# Editing a minibinder against a CMP/dCMP-type deaminase domain-containing protein

Target sequence: MITKNKPRIDKVNYYLDIAETVLERCTCLRRKFGAVIVKNDEIISTGYAGAPRGRKNCNELGYCAREKMQIPRGERYEMCRSVHAEQNAIISAARRDLIDSTLYLVGKEAIDDSYVKNANPCILCKRFILNAGIKEVIIRKDKNNYEVINTKTYIDNDESLDEKFGY

Starting binder: QLSEDDFDYDHPEVREITRRATREALALPIARHGDPGPSFRYPKREFMDDLLAIMRRLAREAQ

Modelled complex:
């Protein structure tokens, strides 16, 4: 379990495991997302997807509003009542603490606890991530694997100029 | 006392300890201050200190 011979070690799966545990508190009936922001080997903030403070969460209502309104997946995500895990983590920290930090993101399907395929911050969250000054986004793909995204790519690949309706 | 760098964070037992410790550490602010909701900012190093202390305890108990 503990090794005396291991040098300073890659903690990416450690921070992703923490984000994955944070998402257990997520209240969405479809997909659960958890986020952890780290700078200089310290956790700055955490966030999970949930209704704004003071509103009932979807698990308290017992239904997903988007599904009741028959909104197709990947479209009109402004019609979701939840604040995203990335947004909740970002608003919980001072901008000076977020500059050059790393955001760790994990998503799971609520129905079977499988990892969300092609998990990625939505177009709105990418704007928040850029203005927060976050340097990297790390997204879990499965228990042992992840993708590292330099946020400069969000600048270079401006999706707001594309004819897309969500992700 | 075990330092943060003494853990093998890829070891299956440490990963389970990390999950258990995180659940406990997340519950401490709720007990202390009430449920903070979906966004949470810890007072400085409070979360990391709690998490590490719990991980050390769980690691000792596993031996």
């Amino acid at each position: 379990m503990i090794t005396k011979n291991k040098p300073r070690i890659d903690k990416v799966n450690y921070y992703l495991d923490i984000a994955e545990t944070v998402l257990e508190r997520c209240t969405c009936l479809r997909r659960k997302f958890g986020a952890v922001i780290v700078k200089n080997d310290e956790i700055i903030s955490t966030g999970y997807a949930g209704a704004p403070r003071g509103r009932k969460n979807c698990n308290e209502l017992g239904y997903c509003a988007r599904e009741k309104m028959q909104i197709p997946r990947g479209e009109r995500y402004e019609m979701c009542r939840s604040v995203h895990a990335e947004q909740n983590a970002i608003i919980s920290a001072a901008r000076r603490d977020l500059i050059d930090s790393t955001l760790y993101l994990v998503g799971k399907e609520a129905i079977d606890d499988s990892y969300v395929k092609n998990a990625n911050p939505c177009i709105l969250c990418k704007r928040f991530i850029l203005n927060a000054g976050i340097k990297e986004v790390i997204i879990r793909k499965d228990k042992n694997n992840y993708e590292v995204i330099n946020t400069k790519t969000y600048i270079d690949n401006d999706e707001s100029l594309d004819e897309k309706f969500g992700y | 006392q075990l330092s943060e760098d003494d853990f093998d964070y890829d070891h299956p037992e440490v990963r389970e300890i990390t999950r258990r410790a995180t659940r406990e550490a997340l519950a401490l602010p709720i007990a202390r201050h009430g449920d903070p909701g979906p966004s949470f900012r810890y007072p400085k190093r409070e979360f990391m200190d709690d998490l590490l202390a719990i991980m050390r305890r769980l690691a000792r108990e596993a031996q």

All structures and binding changes here are computed predictions for each variant, not measurements.

## E13Q and R15L

Do E13Q and R15L make the binder stick better?

No, predicted binding is far worse, so the starting design remains the template, the best so far. Binder Glu13 rests against target Met1, while binder Arg15 forms a salt bridge with target Asp17 and hydrogen bonds to target Lys143 and Asn144. The edited binder cannot be placed reliably. Leucine cannot make those polar contacts, a likely cause, though E13Q may contribute.

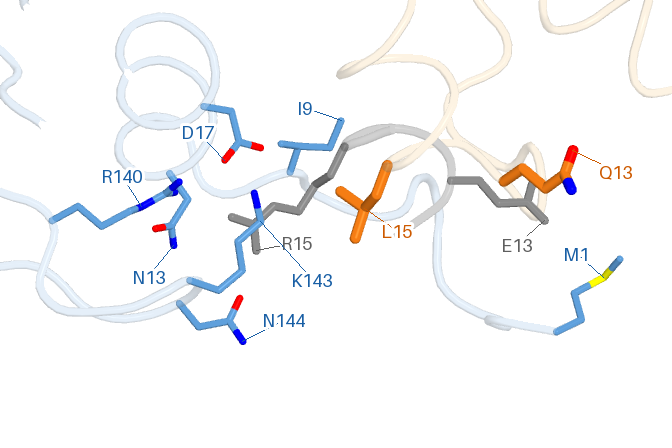
R15L and E13Q, with old side chains gray, new ones orange, and target residues including Met1, Asp17 and Asn144 blue. These views use one predicted model apiece and draw its polar contacts as dashes; the text follows the consensus of the predictions, so the two can differ.

## D8S

How would you characterise the effect of D8S?

Unfavourable: modelled binding suffers, and the template stands. Binder Asp8 lies against target Thr3, whereas serine only grazes target Lys6 and Ile9. Binder His11 also lets go of target Met1, suggesting a looser hold on the start of the target chain.

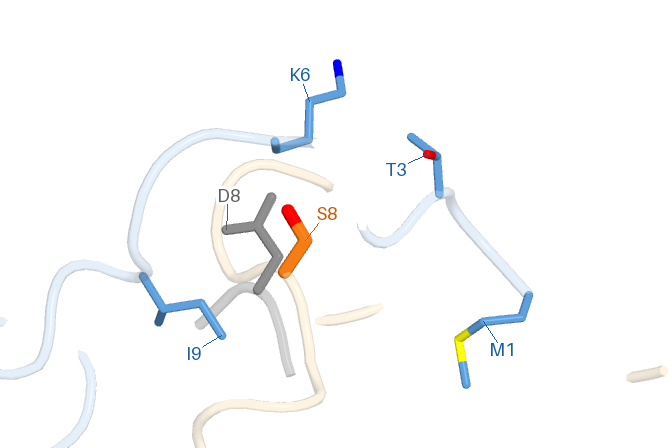
D8S with target Met1, Thr3, Lys6 and Ile9.

## S39A

Is S39A harmful or helpful?

Helpful, by prediction, and it enters the template. Binder Ser39 hydrogen bonds to target Arg53 and sits against target Asn88 and Ile91. Alanine gives up the bonding but keeps the packing, so this loop position seems to prefer a nonpolar side chain.

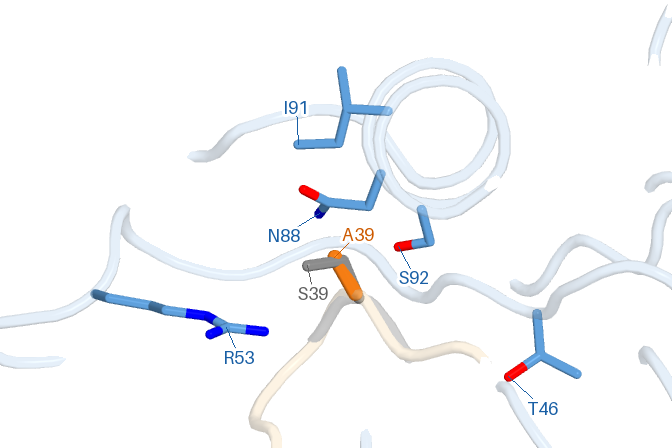
S39A with target Arg53, Asn88 and Ile91.

## T18V, Y42P and M48Q

Do T18V, Y42P and M48Q tighten binding?

Yes, predicted binding improves, and all three carry forward. In the binder's second helix, Gln48 keeps methionine's contact with target Ile43 and adds hydrogen bonds to the target backbone at Asp41 and Ile43, a job that suits an amide. Binder Val18 meets target Tyr14 as threonine did, and binder Pro42 skims a target strand where tyrosine had no lasting contact. The new bonds may explain the gain, but no edit is isolated.

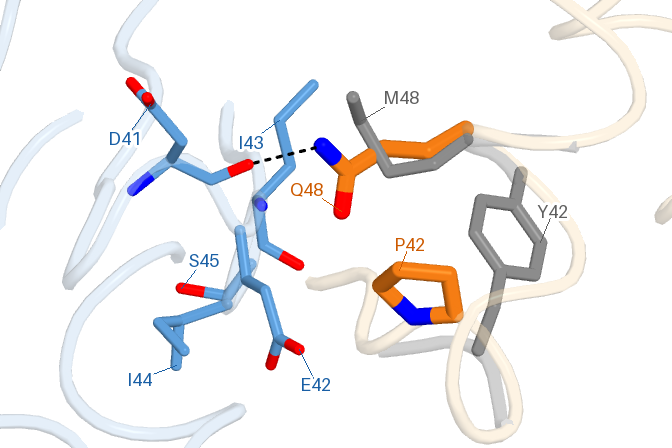
M48Q and Y42P with target Asp41 through Ser45.

## L26N and P36S

What effect do L26N and P36S have?

A very unfavourable one: computed binding falls sharply, and both are dropped. Binder Leu26 covers target Thr21 and Val22, while asparagine offers only a backbone hydrogen bond to target Arg25. Binder Ser36 loses proline's backbone bond to target Arg53, and the binder shifts position. Lost hydrophobic contact and a more flexible loop could both matter.

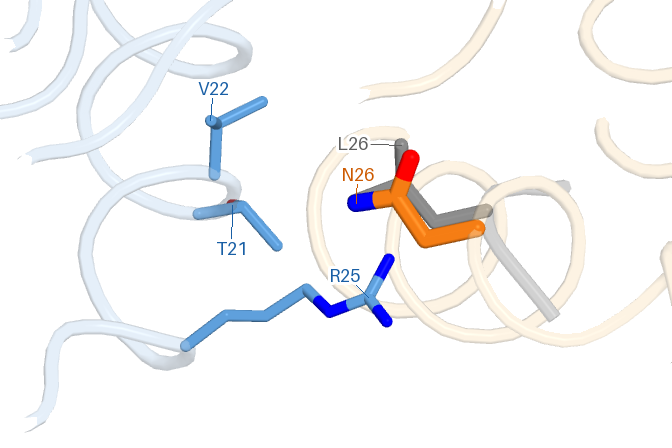
L26N with target Thr21, Val22 and Arg25.

## T22M and Q48Y

Are T22M and Q48Y harmful or helpful?

Harmful, the prediction suggests, so the template is unchanged. Binder Met22 spreads beyond threonine's partners, target Ile18 and Thr21, to target Tyr14 and Asp17. Binder Tyr48 keeps glutamine's bond to target Ile43 but loses that to target Asp41. Binder Leu51 and Met55 also lose contacts, perhaps because the added bulk displaces their helix.

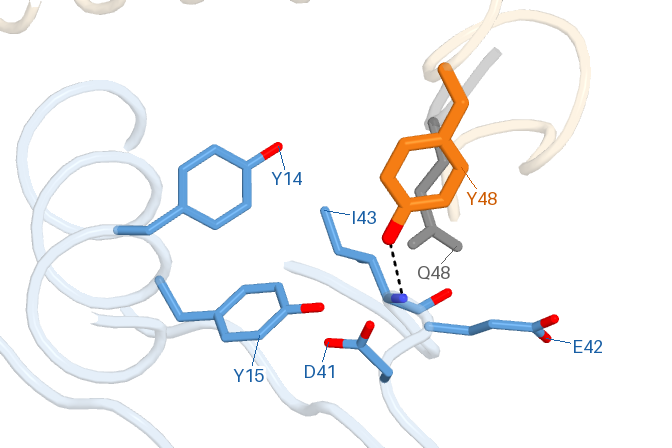
Q48Y with target Asp41, Glu42 and Ile43.

## E4F and I17L

Does the binder hold on better with E4F and I17L?

No, binding is expected to worsen, and neither is kept. Binder Phe4 still touches target Tyr14 but cannot reproduce glutamate's salt bridge with target Lys11. Binder Leu17 reaches target Met1, where isoleucine only brushed target Ile2. The missing charge pair is a plausible cause, though untested alone.

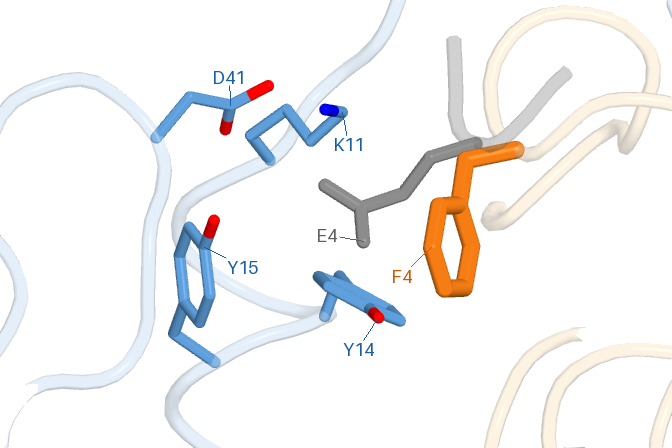
E4F with target Lys11, Tyr14 and Asp41.

## A39M and L51I

How would you describe the effect of A39M and L51I?

Favourable: predicted binding improves, and this design becomes the template. Binder Met39 retains alanine's contacts with target Asn88 and Ile91 and extends to target Arg53 and Ser92. Binder Ile51 keeps leucine's contact with target Ile18 but leaves target Tyr14. Methionine may fill its site more fully, although the credit belongs to the pair.

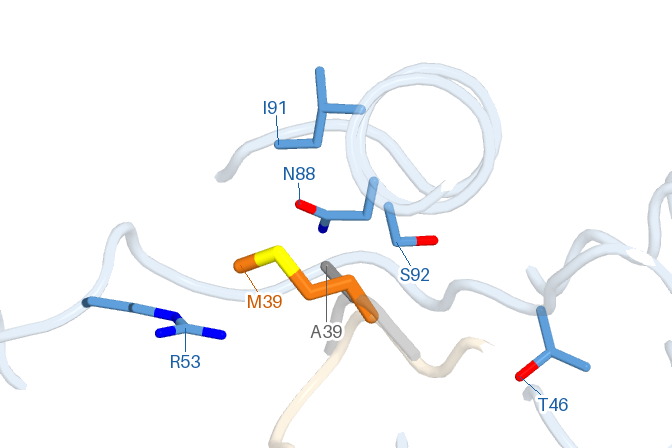
A39M with target Arg53, Asn88, Ile91 and Ser92.

## P29Q, F40M and K44R

Do P29Q, F40M and K44R harm or help?

They help modelled binding, and all join the template. Binder position 29 has no stable contact before or after, binder Met40 keeps phenylalanine's backbone pairing with target Thr46, and binder position 44 merely grazes target Glu42 instead of Ile43. Elsewhere, binder Ile51 gains target Tyr14, but the edited residues' own contacts do not explain the improvement.

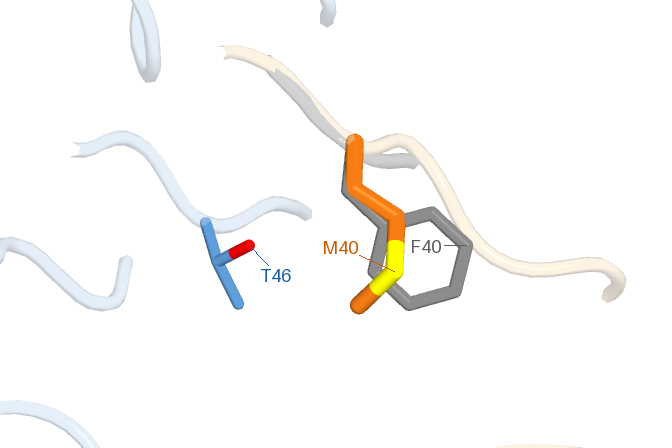
F40M with target Thr46.

## V18M, L26Y and F47S

Do V18M, L26Y and F47S make the binder stick better?

No, predicted binding is much worse, and the template stays. Binder Met18 adds target Ile18 to valine's contact with target Tyr14, and binder Tyr26 leans on target Val22 and Arg25, which leucine only skims. However, serine abandons the hold of binder Phe47 on target Ile18 and Ile43. Uncovering that hydrophobic patch may be costly, as may the extra bulk elsewhere.

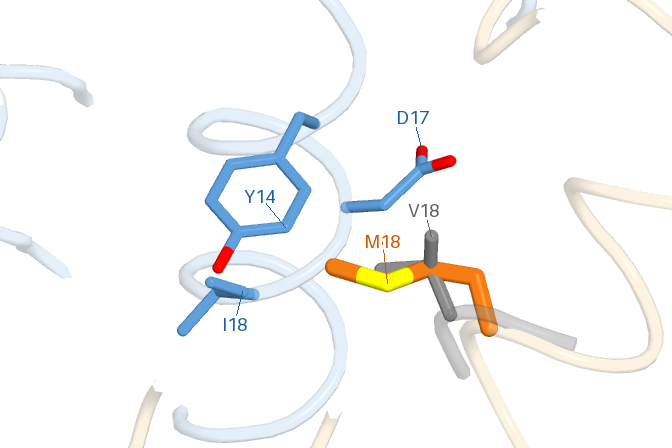
V18M with target Tyr14, Asp17 and Ile18.

## R15T and V18I

How do R15T and V18I affect binding?

Unfavourably: computed binding suffers, and both are discarded. Binder Thr15 hydrogen bonds to target Asp17 but lacks arginine's salt bridge and its reach to target Lys143 and Asn144. Binder Ile18 touches target Asp17 as well as valine's partner, target Tyr14. Arginine's length and charge seem valuable, though V18I may share the blame.

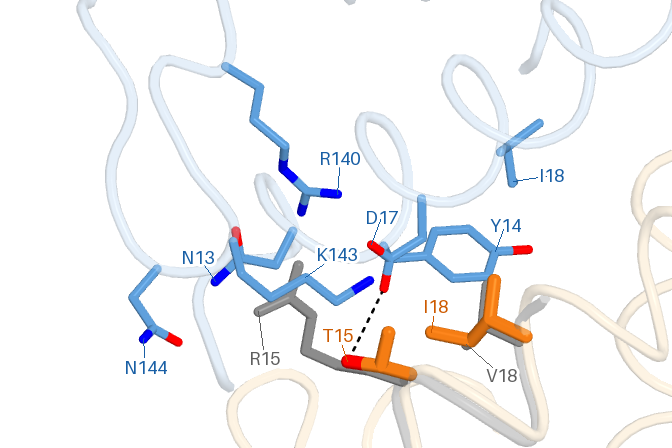
R15T and V18I with target Tyr14, Asp17, Lys143 and Asn144.

## R15Y, T22Q and I30Y

Are R15Y, T22Q and I30Y harmful or helpful?

Very harmful, by prediction, so none carries forward. Binder Gln22 gains a hydrogen bond to target Thr21, and binder Tyr30 bonds to target Arg25, which isoleucine hardly reached. Yet binder Tyr15 retains only a contact with target Lys143 from arginine's network. The new bonds apparently cannot offset the losses, which include the pairing with target Asp17.

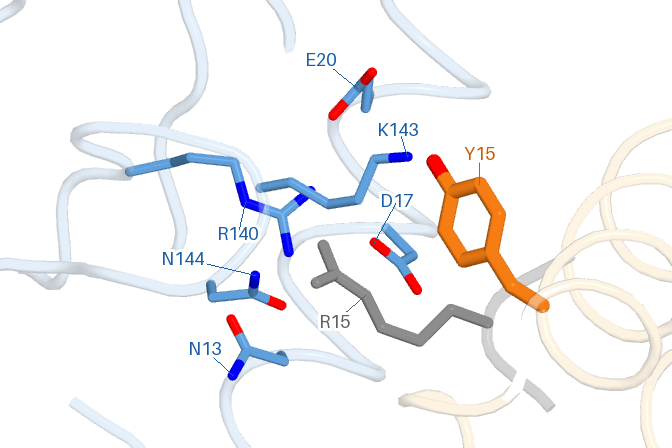
R15Y with target Asp17, Lys143 and Asn144.

## D8E, V14K and P38K

Do D8E, V14K and P38K strengthen binding?

No, modelled binding weakens, and the template is retained. Binder Glu8 trades aspartate's backbone pairing with target Ile2 for contact with target Arg8, and binder position 14 stays disengaged. Binder Lys38 preserves proline's backbone pairing with target Tyr48 and adds bonds to target Ala51 and Asn57. Meanwhile, binder Asp5 and Tyr9 lose target Lys11, so disturbance of their loop may outweigh the gains.

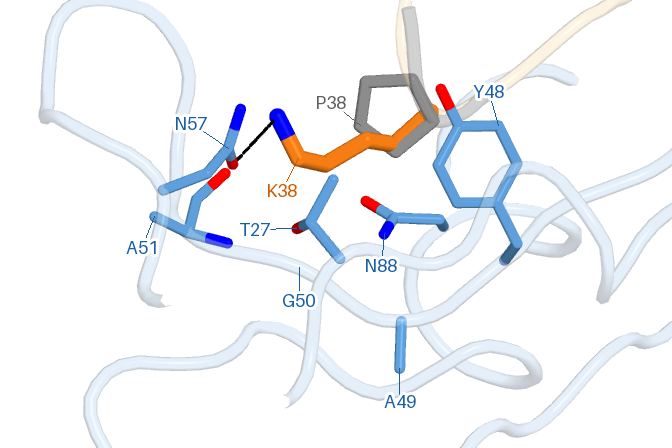
P38K with target Tyr48, Gly50, Ala51 and Asn57.

## V18Y

How would you characterise the effect of V18Y?

Strongly unfavourable: predicted binding drops steeply, and valine stays. Binder Val18 touches only target Tyr14, whereas tyrosine also bonds to that residue's backbone and presses on target Asp17 and Ile18. Binder Tyr9, Asp10 and Arg19 all lose contacts. This lone edit suggests that the ring is too large for the space between the helices.

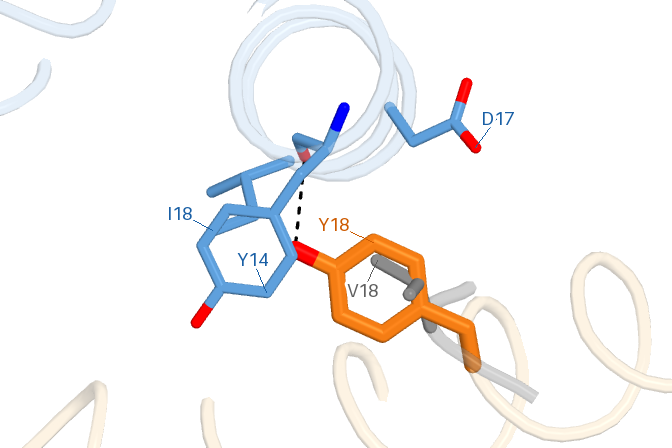
V18Y with target Tyr14, Asp17 and Ile18.

## R23E, I30V and R41F

Are R23E, I30V and R41F harmful or helpful?

Neither, apparently: predicted binding is about level, and the template stands. Binder Glu23 loses arginine's salt bridge with target Glu24, binder Phe41 loses arginine's contacts with target Ser92 and Asp97, and binder position 30 still just brushes target Arg25. These arginines may be dispensable, unless other changes compensate.

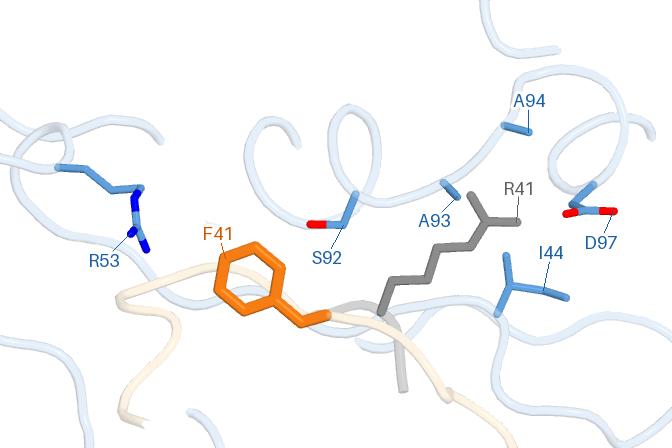
R41F with target Ser92 and Asp97.

## I30V, F47Y and I51N

Does the binder stick better with I30V, F47Y and I51N?

No, binding is expected to be far worse, and none is kept. Binder position 30 again only grazes target Arg25. Binder Tyr47 holds target Ile43 but loses phenylalanine's contact with target Ile18. Binder Asn51 hydrogen bonds to target Tyr14, replacing isoleucine's packing against target Tyr14 and Ile18. Polar groups probably suit this hydrophobic patch poorly.

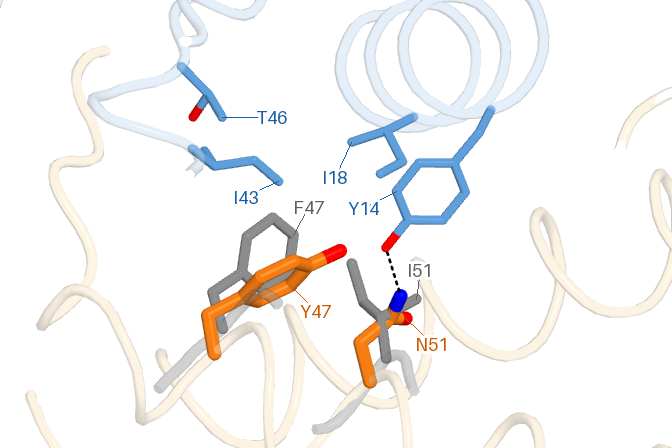
F47Y and I51N with target Tyr14, Ile18 and Ile43.

## T18V, P29Q, S39M, F40M, Y42P, K44R, M48Q and L51I

The best design carries these edits and is predicted to bind far better than the start, with a confidently modelled interface.

Its sequence: QLSEDDFDYDHPEVREIVRRATREALALQIARHGDPGPMMRPPRREFQDDILAIMRRLAREAQ

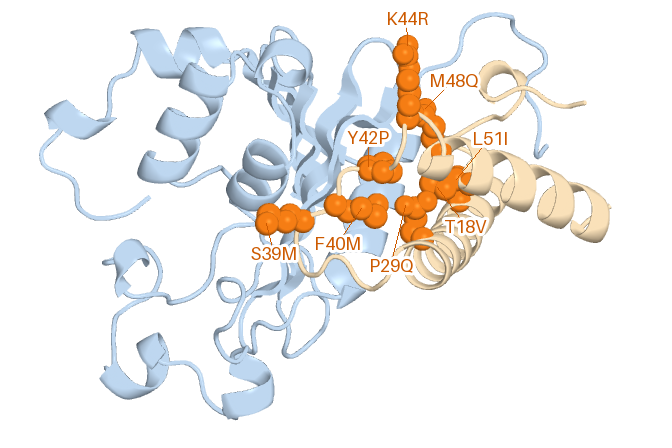
The final complex, with the target pale blue, the binder pale orange and side chains that differ from the start as orange spheres.

## What this target wants

Along the binder's first helix, the predictions favour a long, positive Arg15 facing target Asp17, Lys143 and Asn144, and a compact Val18 against target Tyr14. Every design that replaces Arg15 or enlarges Val18 or Thr22 fares worse, though only V18Y is tested alone.

In the binder's second helix, they favour hydrophobic Phe47 and Ile51 over target Tyr14, Ile18 and Ile43, with binder Gln48 bonding to the target backbone. In the binder's loops, they favour a nonpolar residue at position 39 beside target Asn88 and Ile91, aspartate at position 8, and probably an acidic position 4 near target Lys11.

The predictions argue against polar replacements at binder positions 26, 47 and 51, although that evidence comes from combined edits. They also discourage adding bulk merely to gain contacts, since a side chain can touch more of the target while the interface as a whole suffers.